# Tuning a minibinder against a DUF736 protein

The target is a DUF736 domain-containing protein from an unclassified Bosea.

Target sequence: MAVIGEFKSNGNGIVGNVRTLSVRFQARLHPIERVSRDAPDFRVTGNGAEVGAGWNAVSGDGEPYISLKLDDPSFNAPITAALWPGETEGDYTLIWNRPKREA

The binder has 65 residues, forming an N-terminal loop and two helices.

Starting sequence: PGPFADFTPEQKAEFHADMSEWKAQRLAQILREARELGLSDAETADRVRRMERVFNRIMRAHAAS

The target site combines hydrophobic strand residues, including Y65, W84 and I95, with acidic D61, E63 and E87, the N-terminus, and a loop running from W96 to K100. All structures and outcomes here come from computation rather than measurement. Each mutant is built on, and compared with, the best design so far, called the template.

## 1. M51Y

Binder M51, in helix 2, rests against target E87. Carrying M51Y, the binder is predicted to bind less readily, so the template stays.

The mutant has no reliably modelled position on the target. A rigid ring may fit poorly where flexible methionine can adapt.

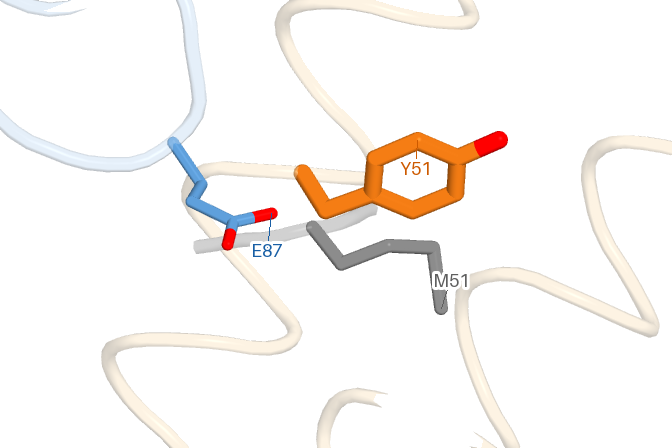
M51Y beside target E87, with the old side chain gray, the new one orange and target residues blue. Throughout, dashed lines are the polar contacts of just the one model drawn; the text goes by what most predictions agree on, which may be fewer bonds.

## 2. R57Q and A61L

In helix 2, binder R57 forms a salt bridge with target E63 and a hydrogen bond to the P85 backbone, while binder A61 touches target W84. In the prediction, this pair seems to hurt binding, and it is dropped.

No dependable complex emerges. Losing the positive charge or crowding W84 could each be responsible.

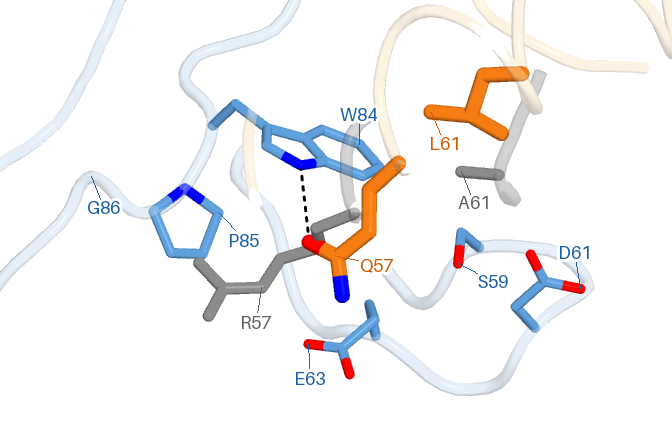
R57Q and A61L near target E63, W84 and P85.

## 3. R50K, R60K and A61E

Along helix 2, binder R50 touches target E87, R60 pairs with target D61 and E63, and A61 meets target W84. With these substitutions, the binder is expected to bind less tightly, and none is kept.

Its placement is uncertain. Lysine preserves charge but has less reach than arginine, and glutamate may be unwelcome beside an aromatic ring and an acidic patch.

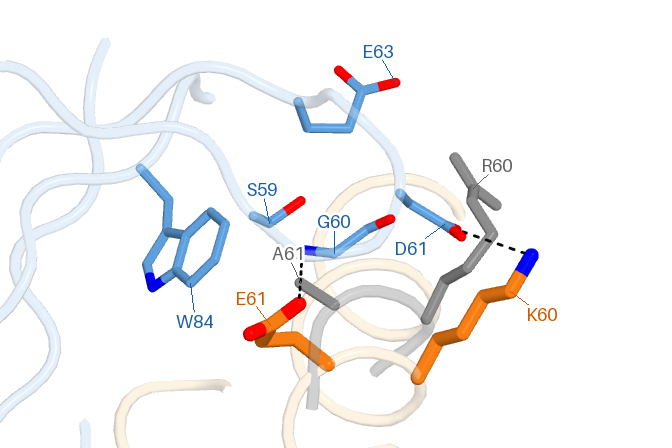
A61E and R60K near target D61, E63 and W84.

## 4. F7H, E10M and R57F

Binder F7 in the loop and E10 in helix 1 lack steady contacts, whereas R57 engages target E63 and P85. As long as all three substitutions are included, the binder is predicted to underperform the template, which stays.

The new contacts cannot be read with confidence. Phenylalanine cannot reproduce arginine's polar bonds, making R57F a plausible but unproven cause.

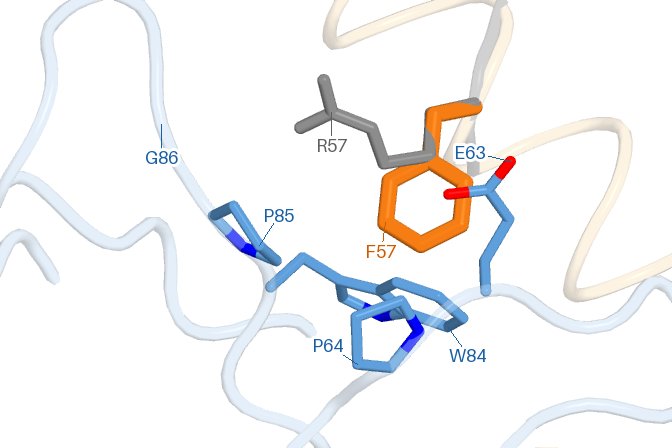
R57F, laid onto the earlier design's pose, near target E63, W84 and P85.

## 5. P3L and E14A

Binder loop residue P3 lies against target Y65, A82 and W84, while E14 in helix 1 has no regular partner. Carrying P3L and E14A, the binder is predicted to bind about as before, and the template is unchanged.

L3 retains only target A82, but binder F4 picks up target N97. The loss and gain may offset each other.

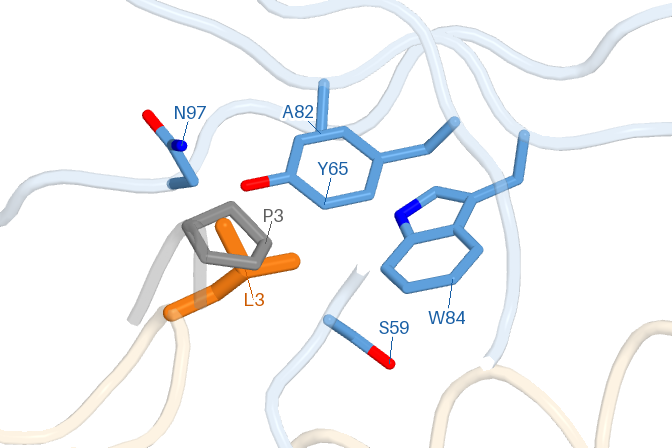
P3L among target Y65, A82, W84 and N97.

## 6. T8V, E14D and V54Q

Binder V54, in helix 2, touches target G86 and E87, while binder T8 and E14 make no lasting contact. This set seems to hurt modelled binding and is discarded.

No clear binding arrangement is found. Polar glutamine may be ill suited to a position that packs against the target.

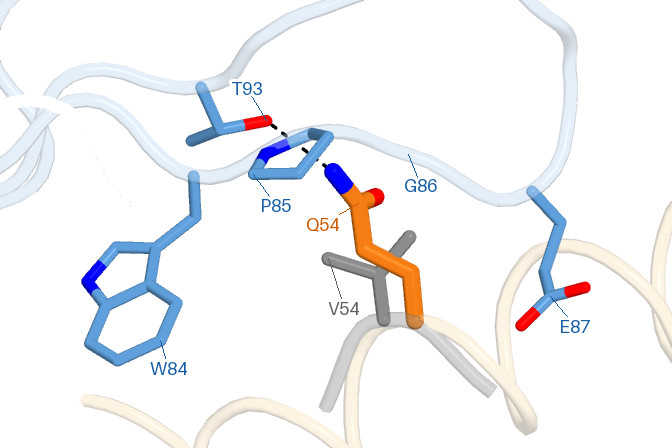
V54Q near target P85, G86, E87 and T93.

## 7. M19W and A61Y

Binder M19, in helix 1, contacts target A2 and I95, and binder A61 contacts target W84. With both substitutions, the binder is expected to bind less tightly, so neither is retained.

The modelled complex is unreliable. Either large ring could overfill a space that already suits a smaller side chain.

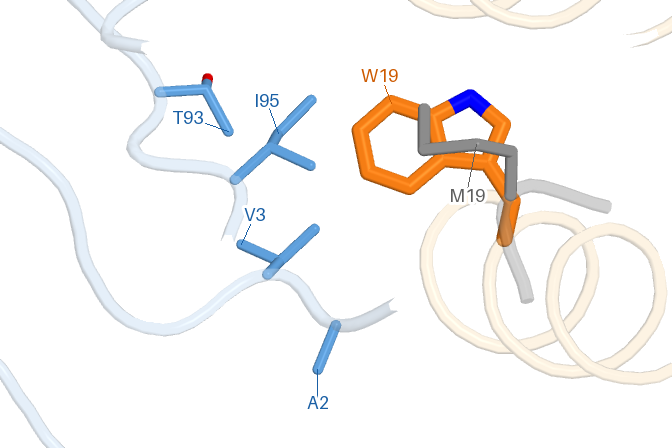
M19W near target A2, V3, T93 and I95.

## 8. P3F and Q11H

Binder P3 touches target Y65, A82 and W84, while Q11 in helix 1 has no steady contact. As long as both substitutions are included, the binder is predicted to outbind the template, and this mutant replaces it.

F3 spreads across target Y65, A81, A82, I95, W96 and N97, and its backbone hydrogen-bonds to N97. Binder H11 reaches target R98. Engaging this target loop probably helps, though the credit cannot be divided.

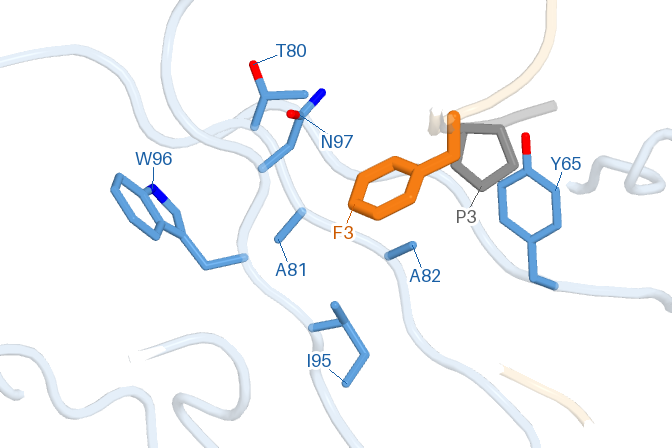
P3F among target Y65, A82, I95, W96 and N97.

## 9. F3P, F7M and V54F

Binder F3 holds that broad patch, F7 now touches target N97, and V54 meets target G86 and E87. Carrying these substitutions, the binder is predicted to bind more readily and becomes the template.

F54 adds target P85 and T93, and binder R57 gains a hydrogen bond to the target G86 backbone. The restored P3 keeps the backbone bond to target N97, which M7 only grazes. Wider coverage by the ring at 54 may outweigh the packing lost at 3.

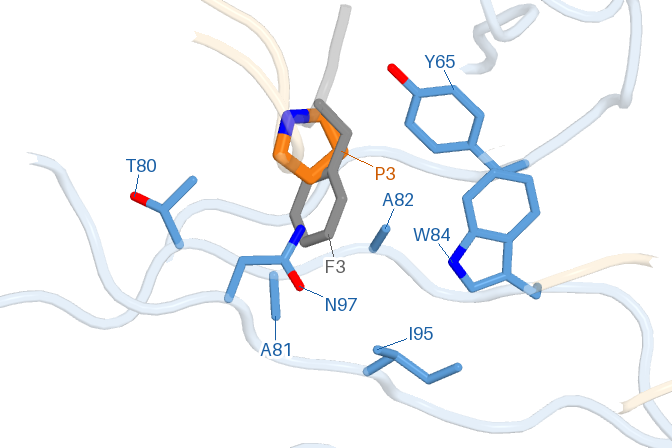
F3P among target Y65, A82, W84 and N97.

## 10. F15T, D18E and R57E

In helix 1, binder F15 contacts target A2, I95 and N97, and D18 hydrogen-bonds to the target M1 backbone. Binder R57 engages target E63, P85 and G86. The trio seems to hurt predicted binding severely and is dropped.

No trustworthy placement remains. Likely contributors are the loss of a hydrophobic ring and a new negative charge facing E63.

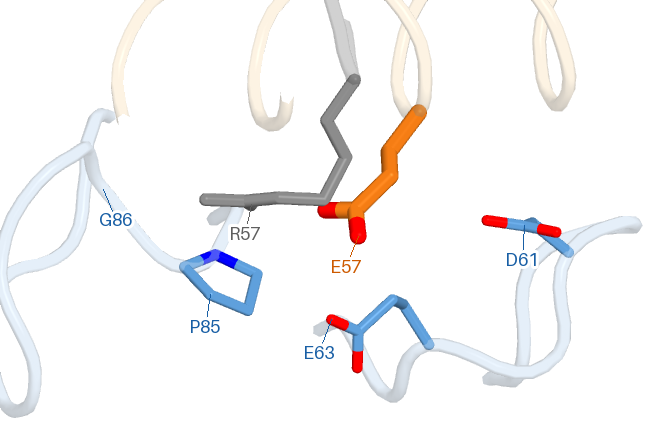
R57E near target D61, E63, P85 and G86.

## 11. I58M

Binder I58, in helix 2, sits against target W84 and I95. With I58M, the binder is expected to bind less tightly, so the template stays.

M58 keeps both partners, and other binder residues gain contacts with the target's N97 to K100 stretch. However, binder P3 loses target A82, F15 loses target I95, and E14 loses a salt bridge it had acquired with target R98. The longer side chain may displace neighbouring packing.

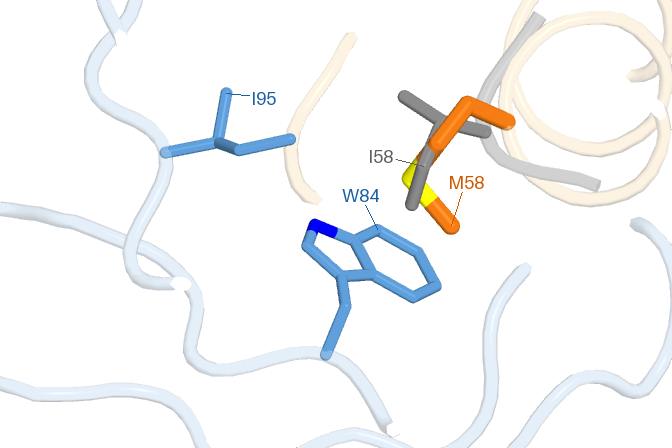
I58M against target W84 and I95.

## 12. H62F

Binder H62, near the end of helix 2, has no steady target contact. As long as H62F is included, the binder is predicted to outbind the template, so it is carried forward.

F62 has no steady partner either. Binder M7 gains target N97, while P3 and R26 lose packing against target A82 and E87, respectively. These shifts do not explain the improvement.

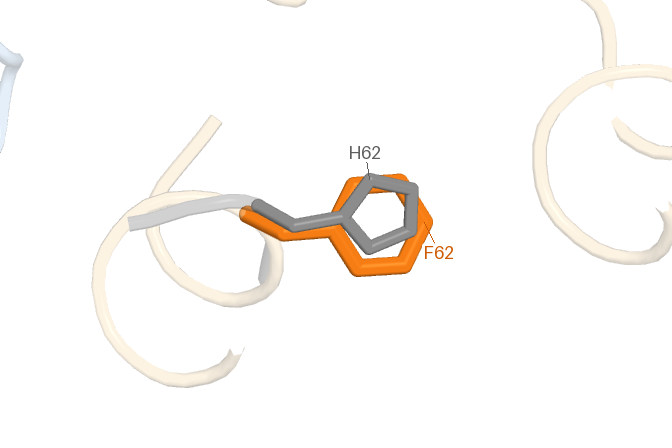
H62F, with no target residue close enough to be drawn.

## 13. G2S and I58V

Binder loop residue G2 only brushes target Y65, and I58 contacts target W84 and I95. Carrying G2S and I58V, the binder is predicted to bind more readily and becomes the template.

Binder V58 keeps both partners, and the S2 backbone hydrogen-bonds to target Y65. Binder F4 meets target N97, while A5 forms a backbone bond to N97 and touches target P99. Either the smaller valine or the less flexible serine could help the binder loop settle.

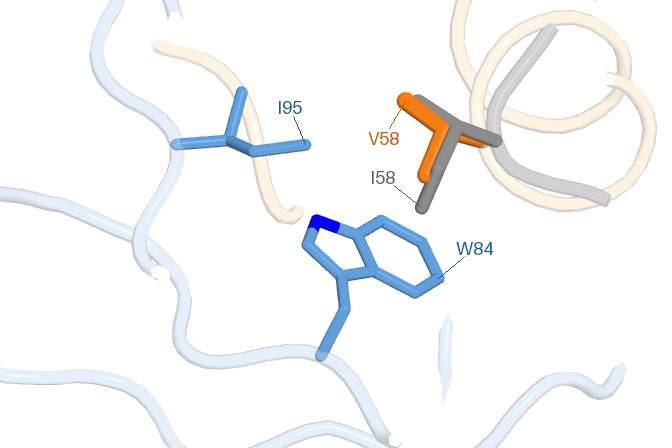
I58V against target W84 and I95.

## 14. S2G, F54V and V58I

Binder S2 bonds to target Y65, F54 covers target P85, G86, E87 and T93, and V58 meets target W84 and I95. Reverting all three seems to hurt predicted binding greatly, and the template stands.

The Y65 bond and binder A5's contacts vanish, and V54 reaches only target G86 and E87. This mutant differs from mutant 12 only at position 54, so the size of the drop suggests that F54 matters in its own right.

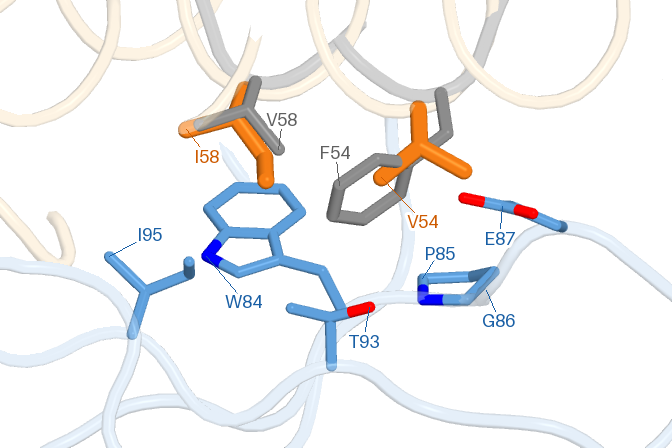
F54V and V58I near target W84, P85, E87, T93 and I95.

## 15. P3S and F15L

Binder P3 now rests on target S59, Y65 and W84, and F15 on target A2, I95 and N97. With P3S and F15L, the binder is expected to bind far less tightly, and both are discarded.

S3 touches target T80 instead, and L15 merely skims target A2 and N97. Despite some gains elsewhere, binder S2 and A5 lose their backbone bonds. Reduced hydrophobic packing at either position may unseat the loop.

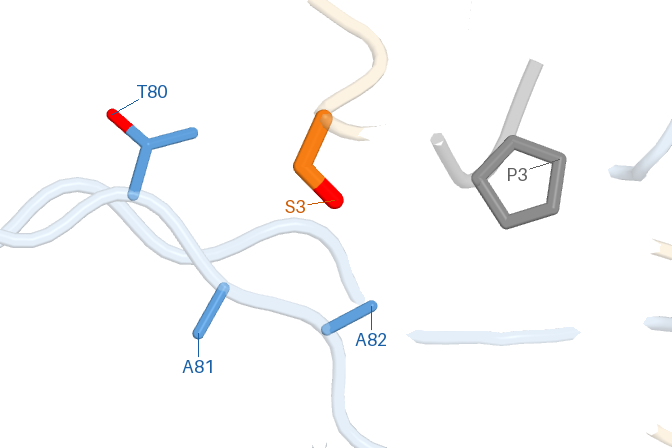
P3S near target T80, A81 and A82, with the old binder laid onto the new pose.

## 16. P1M, D6I and M7L

In the binder loop, P1 lightly touches the target around S59 and Y65, D6 shares a backbone hydrogen bond with target K100, and M7 contacts target N97. As long as these substitutions are included, the binder is predicted to underperform the template, which is kept.

Binder M1 makes a backbone bond to target Y65, I6 keeps its bond and adds packing with K100, and L7 retains N97. The contacts do not account for the decline.

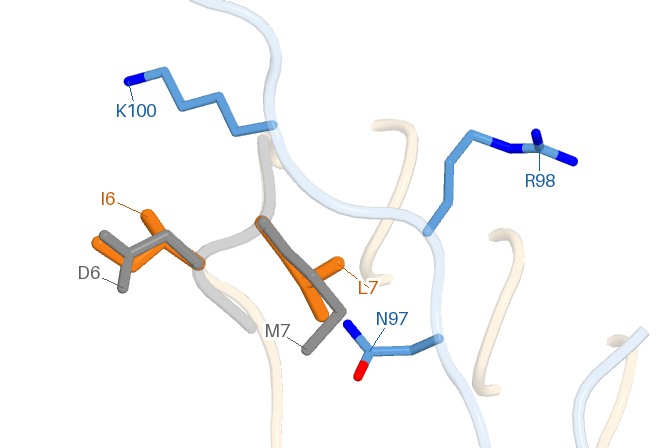
D6I and M7L near target N97, R98 and K100.

## The best design

Mutant 13 is the overall best, with a confidently modelled interface and far better predicted binding than the start. It carries G2S, F7M, Q11H, V54F, I58V and H62F.

Final sequence: PSPFADMTPEHKAEFHADMSEWKAQRLAQILREARELGLSDAETADRVRRMERFFNRVMRAFAAS

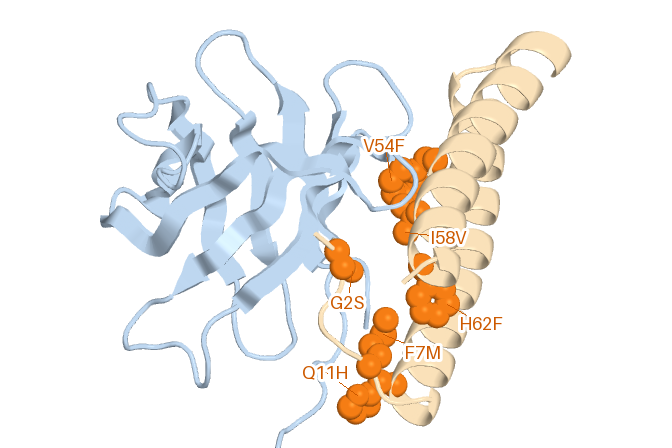
The final complex, with the target pale blue, the binder pale orange and side chains that differ from the start as orange spheres.

## What this target wants

The predictions favor a closely fitted hydrophobic centre: binder F15 and M19 over target A2 and I95, a compact valine at binder 58 against target W84 and I95, and an aromatic ring at binder 54 reaching target P85 and T93.

Around it, the favored design keeps binder R57 beside target E63 and the P85 backbone, binder R26 and R50 at target E87, and binder D18 at the target's N-terminus. Binder H11 and E14 meet target R98. The binder loop, with a nonpolar residue at 3, makes backbone bonds to target Y65, N97 and K100. Binder F62 is favored for unclear reasons.

The predictions argue directly against tyrosine at binder 51 and methionine at 58. Combined substitutions also suggest avoiding the loss of R57, smaller residues at 15, polar residues at 3 or 54, extra bulk at 19, and large or acidic residues at 61.